A valine lodged between the two cysteines of a heme-attachment motif marks the site considered here, on a bacterial cytochrome c domain-containing protein. The binder was a nanobody, mutated stepwise, with each mutant made from the running best and compared with it. Every structure and binding effect described here was computed, not measured.

Target: MKQLFAMLTAGTFFYALVWSLSAPTASVQAAAGNAANGKKLYAAQCTVCHGVLGKGDGPAGKSLKPPARDLSSGVFKYGSSDAALAKLIKTGKSPMPGFANLSDQQLKDLVAYIRTLKKK

Starting nanobody: EVQLQASGGGLVQAGGSLRLSCAASRSISTMSMLGWYRQAPGKQRELVASIFIGGGTYYPDSVKGRFAISRDNAENTVYLQMNSLKPEDTAVYYCNTYHYLLGEFWGQGTQVTVSS

Residues are numbered sequentially along each chain, not by an antibody scheme, and all mutations were in the nanobody. At the start, that valine, the target's Val48, lay against the nanobody's Ser32 and Met33 in CDR1, Phe52 in CDR2 and Tyr98 in CDR3. The nanobody's Tyr58, also in CDR2, reached the target's Leu64 and Pro95, and its framework Leu47 rested on the target's Ser63.

The first mutant combined isoleucine 53 to methionine, tyrosine 58 to tryptophan and tyrosine 100 to methionine, and was predicted to reduce affinity greatly. Ile53 in CDR2 had touched the target's Gln45, Tyr58 its Leu64 and Pro95, and Tyr100 in CDR3 its Ala43 and Ala44. No reliable complex emerged, so the loss could not be traced to one position.

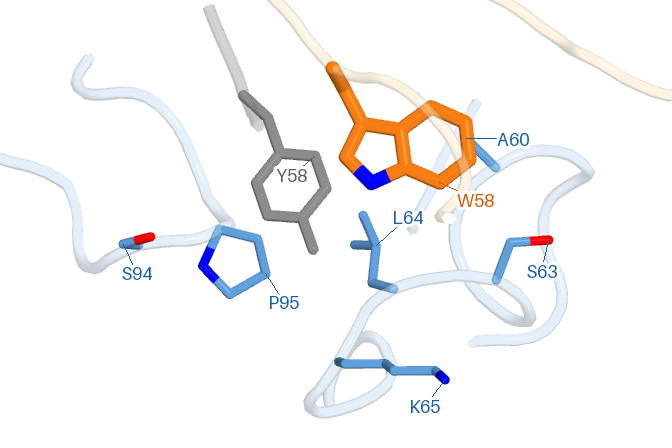
Tyrosine 58 to tryptophan near the target's Leu64, Lys65 and Pro95, with the old side chain gray, the new one orange and target residues blue. Dashes in these pictures mark polar contacts in a single prediction; some don't hold up in repeat predictions, and the text doesn't count them.

With isoleucine 53 to valine alone, the modelled grip on the target neither tightened nor loosened appreciably. Valine, a carbon shorter, still lay against the target's Gln45, suggesting that the extra carbon contributed little. The starting design remained the running best.

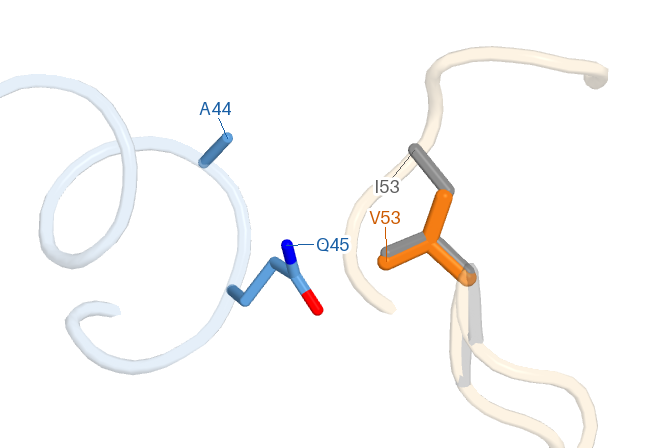
Isoleucine 53 to valine beside the target's Ala44 and Gln45.

Serine 32 to glutamine, phenylalanine 52 to serine and isoleucine 53 to valine together left the nanobody, by prediction, binding far less tightly. Ser32 had hydrogen-bonded to the backbone of the target's Ala44, and Phe52 had covered its Val48, Cys49 and Pro97. The mutant could not be placed with confidence. Since valine had been tolerated alone, suspicion fell on the longer glutamine and the missing ring.

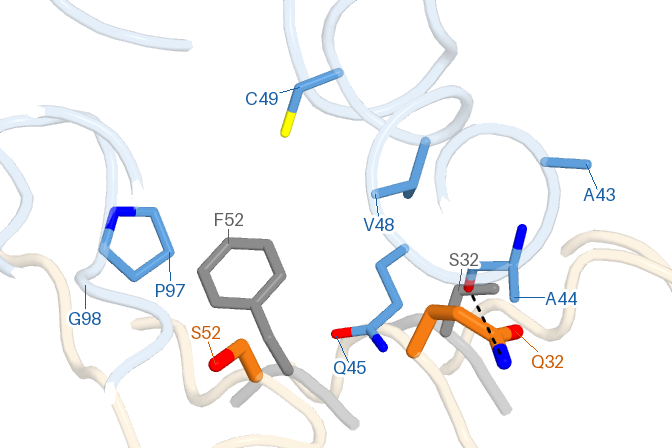
Serine 32 to glutamine and phenylalanine 52 to serine near the target's Ala44, Val48, Cys49 and Pro97.

For phenylalanine 52 to isoleucine, isoleucine 53 to leucine and tyrosine 100 to arginine, computed affinity was much lower than that of the running best. The binding position became uncertain. Isoleucine may have been a poor substitute for a flat ring against the target's Pro97, and arginine brought charge to a spot facing two target alanines.

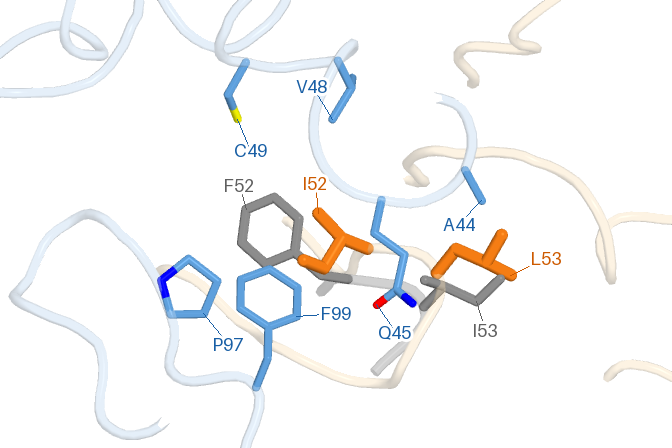
Phenylalanine 52 to isoleucine and isoleucine 53 to leucine near the target's Gln45, Val48 and Pro97.

After tyrosine 100 to histidine, predicted binding moved upward. Histidine lay against the target's Ala43 and Ala44 just as tyrosine had, so the contacts did not explain the gain, although a compact ring may suit these small helical residues. This mutant became the running best.

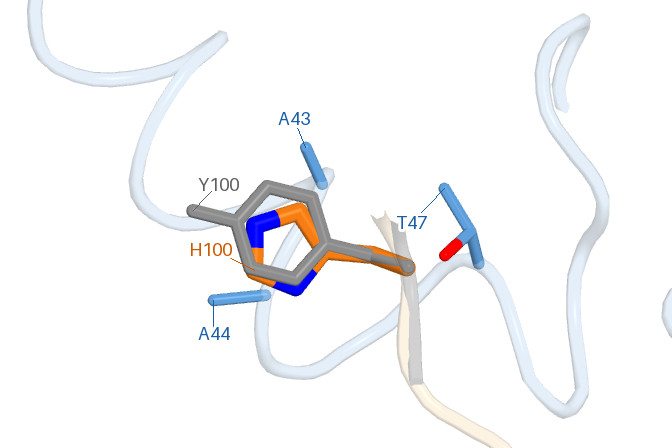
Tyrosine 100 to histidine beside the target's Ala43, Ala44 and Thr47.

Methionine 33 to phenylalanine with isoleucine 53 to histidine was predicted to enhance affinity. Phe33 kept methionine's partners, the target's Val48 and Ala60, while His53 made no lasting contact in place of isoleucine's with Gln45. The nanobody's Ser32 lost its hydrogen bond and its packing against the target. A rigid ring on nonpolar residues may have outweighed these losses, but neither mutation was tested alone. Both were carried forward.

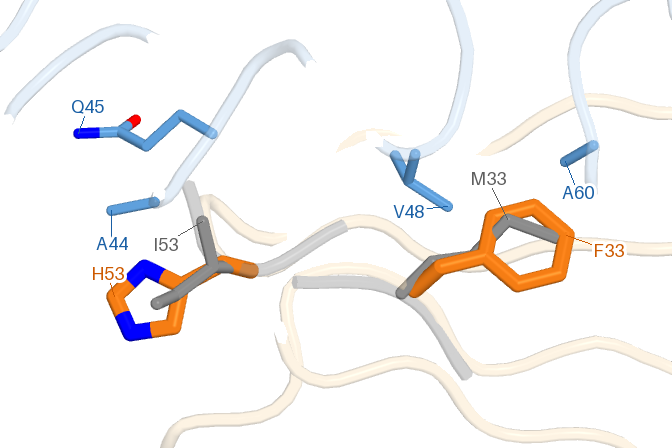
Methionine 33 to phenylalanine and isoleucine 53 to histidine near the target's Gln45, Val48 and Ala60.

When phenylalanine 33 to leucine, phenylalanine 52 to tyrosine and tyrosine 98 to methionine were combined, the computed grip loosened sharply. No dependable arrangement was found. Two rings beside the target's Val48 had gone, along with Tyr98's hydrogen bond to the target's Thr47, and a hydroxyl had been added to the ring that now touched only the target's Pro97.

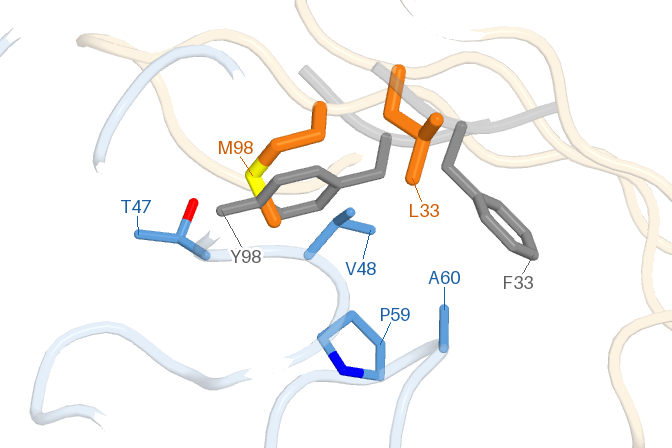
Tyrosine 98 to methionine and phenylalanine 33 to leucine near the target's Thr47, Val48, Pro59 and Ala60.

Serine 32 to proline, phenylalanine 33 to isoleucine and glutamate 104 to arginine left the modelled nanobody binding much less tightly. Ser32 and the CDR3 residue Glu104 had only grazed the target, whereas Phe33 had sat on its Val48 and Ala60. Without a credible complex, a proline-distorted CDR1, the lost ring and the charge reversal all remained possible causes.

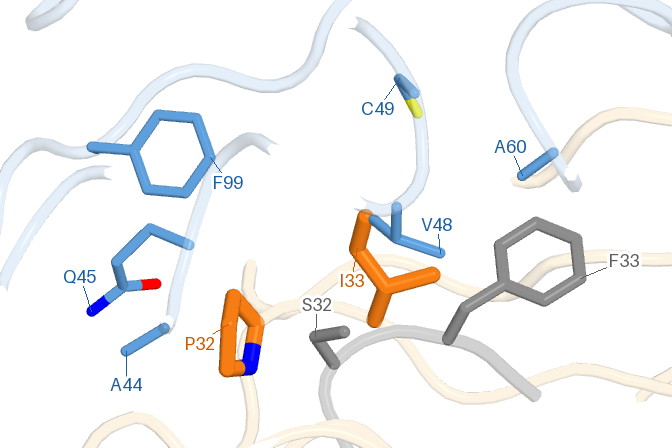
Phenylalanine 33 to isoleucine and serine 32 to proline near the target's Ala44, Val48 and Ala60.

With serine 32 to asparagine and tyrosine 58 to phenylalanine, expected affinity was far lower. Tyr58 by now hydrogen-bonded to the backbone of the target's Lys65, besides lying on Leu64 and Pro95. Phenylalanine lacks the hydroxyl for such a bond, which might explain why the mutant found no settled position, though asparagine could also have contributed.

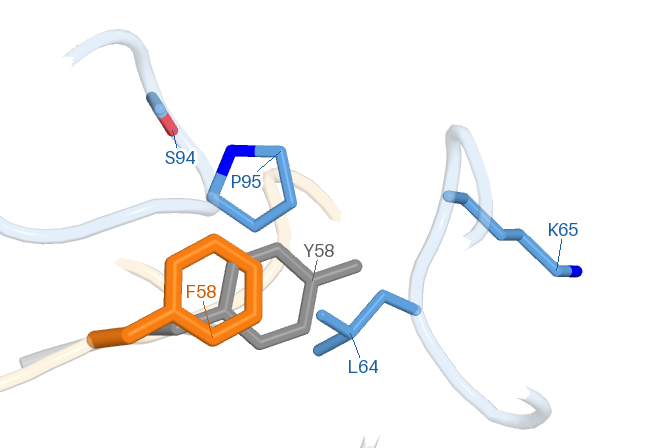
Tyrosine 58 to phenylalanine among the target's Leu64, Lys65, Ser94 and Pro95.

Following phenylalanine 33 to leucine, histidine 100 to serine and leucine 101 to glutamate, computed binding moved steeply downward. Leu101 in CDR3 had made no regular contact, but the other mutations shrank side chains covering the target's Val48 and Ala60, and its Ala43 and Ala44. Lost nonpolar contact was a plausible cause, though the complex was too uncertain to show it.

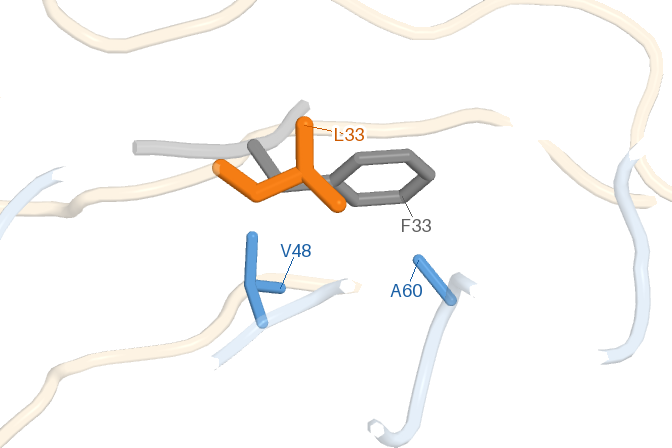
Phenylalanine 33 to leucine beside the target's Val48 and Ala60.

Phenylalanine 33 to tryptophan, glycine 54 to asparagine and tyrosine 98 to isoleucine were together predicted to enhance affinity. The larger Trp33 kept the target's Val48 and Ala60 and added Cys49 and Leu64. In CDR2, where glycine had made no consistent contact, Asn54 met the target's Pro97 and Phe99 and hydrogen-bonded to the backbone of Gly98. Ile98 gave up the bond to the target's Thr47 but stayed on Val48 and Pro59.

Elsewhere, the nanobody's Ser32 recovered its original contacts, and its framework Tyr37 gained a hydrogen bond to the target's Ser63. The broader interface probably accounted for the gain, with no single mutation isolated. All three entered the running best.

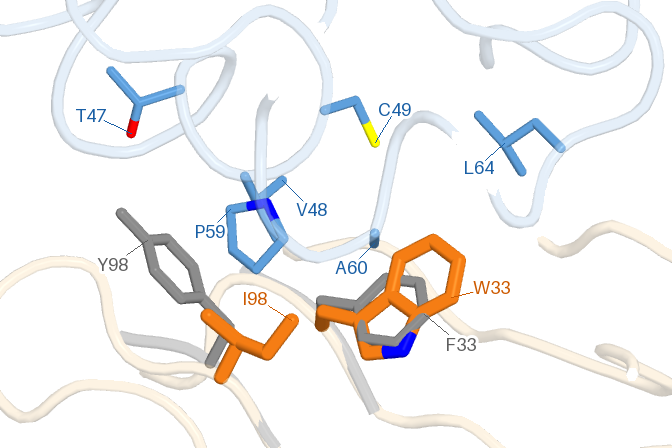
Phenylalanine 33 to tryptophan and tyrosine 98 to isoleucine near the target's Val48, Cys49, Pro59, Ala60 and Leu64.

With threonine 30 to serine and serine 32 to phenylalanine, the predicted grip loosened. Position 30 in CDR1 had no stable target contact before or after. Phe32 traded serine's bond to the target's Ala44 for packing against Gln45 and Phe99, and still touched Val48. The nanobody's Ile98 gained the target's Ala60, while Asn54 lost Pro97. This mixed exchange did not clearly explain the decline, and the mutant was set aside.

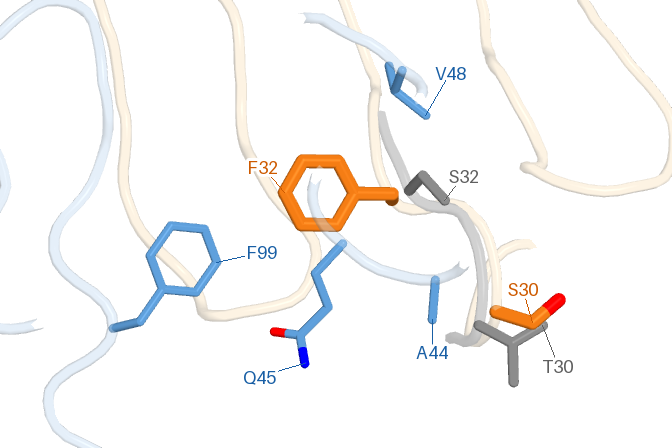
Serine 32 to phenylalanine and threonine 30 to serine, with the target's Ala44, Gln45, Val48 and Phe99.

Serine 32 to glycine, phenylalanine 52 to leucine and tyrosine 58 to arginine left the nanobody with far weaker predicted binding. Its placement was unreliable. The mutations removed the serine bonded to the target's Ala44 and both rings lying on the target's Pro95 and Pro97. Aromatic faces stack well on proline, and leucine and arginine may not have reproduced that fit.

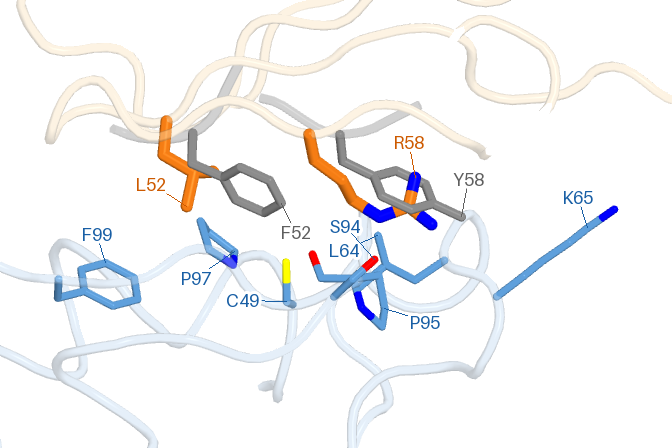
Tyrosine 58 to arginine and phenylalanine 52 to leucine near the target's Leu64, Lys65, Pro95 and Pro97.

For phenylalanine 52 to valine with isoleucine 98 to threonine, modelled affinity was much lower. No convincing complex formed. Valine may have been too short to reach the target's Pro97, while threonine put a hydroxyl where isoleucine had faced the target's nonpolar Val48 and Pro59.

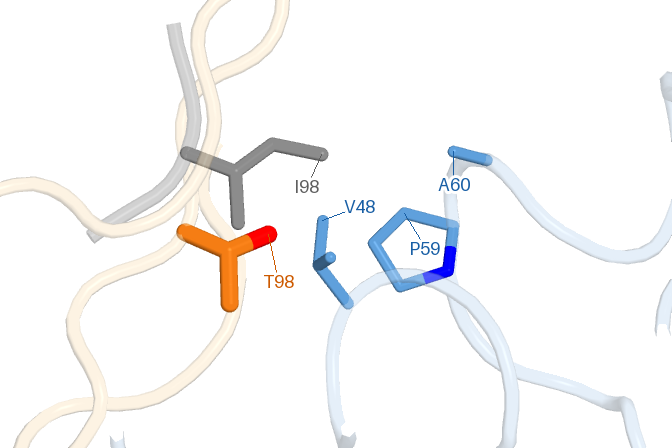
Isoleucine 98 to threonine beside the target's Val48, Pro59 and Ala60.

After histidine 53 to threonine, computed binding moved neither up nor down to any real degree. His53 had by then come to rest on the target's Gln45, whereas threonine only brushed Ala44. As with valine earlier, the position appeared to contribute little, and the running best kept histidine.

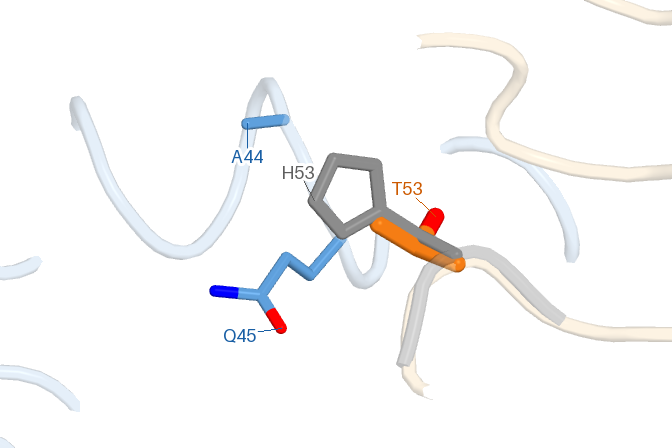
Histidine 53 to threonine near the target's Ala44 and Gln45.

Glycine 56 to isoleucine, isoleucine 98 to leucine and glutamate 104 to tyrosine were predicted to reduce affinity severely. Gly56 in CDR2 and Glu104 had only skimmed the target's Pro97 and Pro59, respectively. Bulkier replacements may have crowded the interface, or leucine's different branching may have fitted the target's Val48 poorly; no trustworthy structure was available to decide.

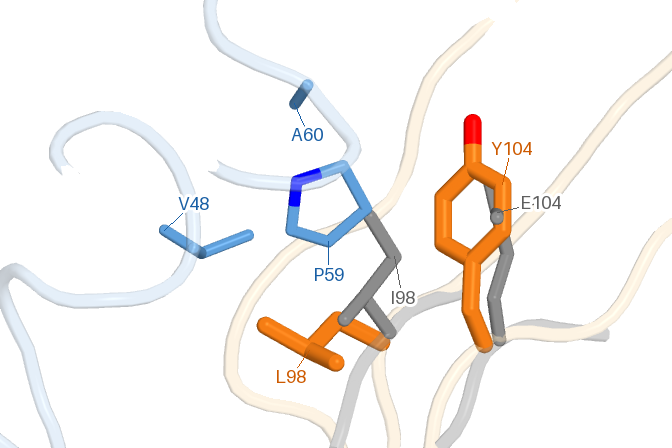
Isoleucine 98 to leucine and glutamate 104 to tyrosine, laid onto the earlier design's pose near the target's Val48, Pro59 and Ala60.

With methionine 31 to phenylalanine, serine 32 to phenylalanine and histidine 53 to isoleucine, the modelled grip tightened. Phe32 again gave up the backbone bond and lay against the target's Gln45, Val48 and Phe99. Neither Phe31 in CDR1 nor Ile53 held a contact with the target. The nanobody's Ile98 gained the target's Ala60, and Asn54 lost Pro97 and Phe99 but kept its hydrogen bond.

Phe32 had made the same contacts in an earlier mutant predicted to bind less well, so they could not alone explain the gain. The accompanying mutations may have acted through loop shape. This mutant became the running best.

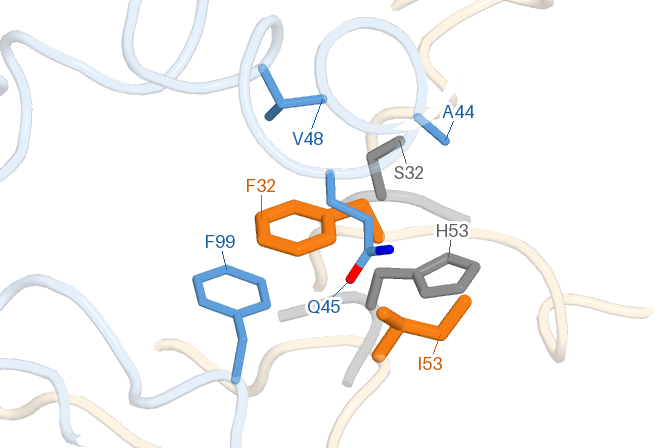
Serine 32 to phenylalanine and histidine 53 to isoleucine near the target's Gln45, Val48 and Phe99.

Phenylalanine 32 to isoleucine, asparagine 54 to aspartate and histidine 100 to tyrosine left the nanobody binding far less tightly in the model. Its position on the target was unresolved. The mutant lacked the ring beside the target's Phe99 and reversed an earlier favorable mutation. Aspartate also lacks asparagine's side-chain hydrogen-bond donor, which might have mattered at the backbone of the target's Gly98.

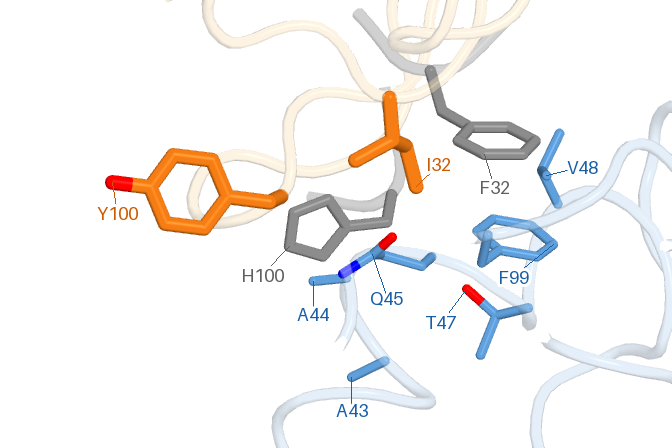
Phenylalanine 32 to isoleucine and histidine 100 to tyrosine near the target's Ala43, Ala44, Val48 and Phe99.

For asparagine 54 to proline, tyrosine 58 to phenylalanine and isoleucine 98 to leucine, predicted affinity was much lower. No secure binding mode was found. The mutations removed the likely partners for the backbone of the target's Gly98 and Lys65, and reshaped the side chain lying on its Val48, Pro59 and Ala60. Any of these could have contributed.

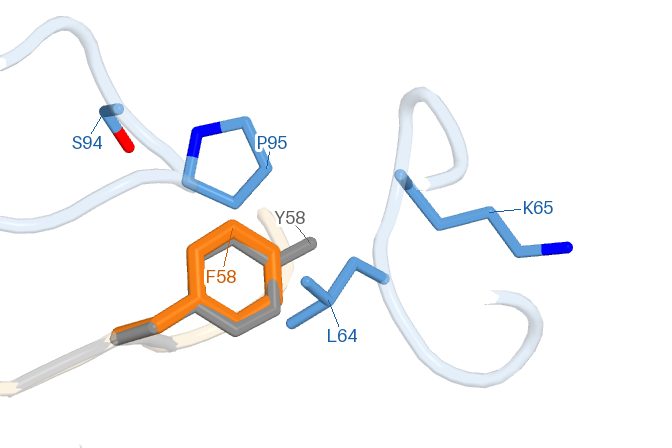
Tyrosine 58 to phenylalanine, laid onto the earlier design's pose near the target's Leu64, Lys65 and Pro95.

The best design overall carried Phe31, Phe32, Trp33, Asn54, Ile98 and His100, with position 53 back at its original isoleucine. It had a confidently modelled interface and was predicted to bind far better than the starting nanobody.

Final nanobody: EVQLQASGGGLVQAGGSLRLSCAASRSISTFFWLGWYRQAPGKQRELVASIFINGGTYYPDSVKGRFAISRDNAENTVYLQMNSLKPEDTAVYYCNTIHHLLGEFWGQGTQVTVSS

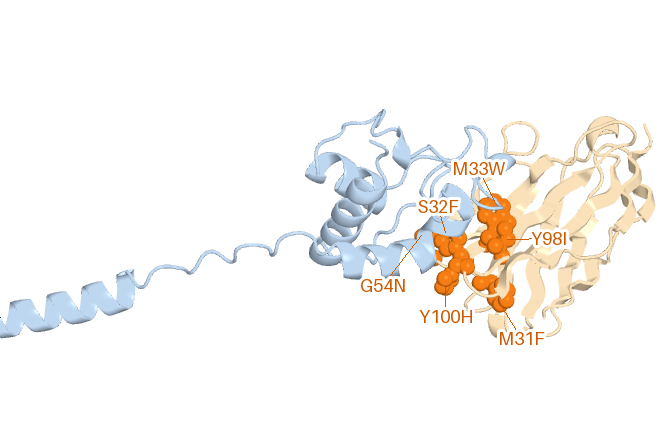
The whole final complex, with the target pale blue, the nanobody pale orange and side chains that differ from the start as orange spheres.

The predictions favored a nonpolar cover over the target's Val48, formed by a large aromatic at nanobody position 33, isoleucine at 98 and, depending on its neighbors, phenylalanine at 32. They favored phenylalanine at 52 against the target's Pro97, tyrosine at 58 against its Leu64 and Pro95, and histidine over tyrosine at 100 against its Ala43 and Ala44. Hydrogen bonds completed the interface, from the nanobody's Asn54, Tyr58 and Tyr37 to the target's Gly98, Lys65 and Ser63, respectively. Position 53 tolerated several side chains.

The predictions disfavored replacing Phe52 or Tyr58, putting leucine or isoleucine at 33, exchanging Ile98 for leucine or threonine, and introducing proline or new charges in the binding loops. These warnings all came from mutants with several mutations, so they apply more firmly to the combinations than to any one residue.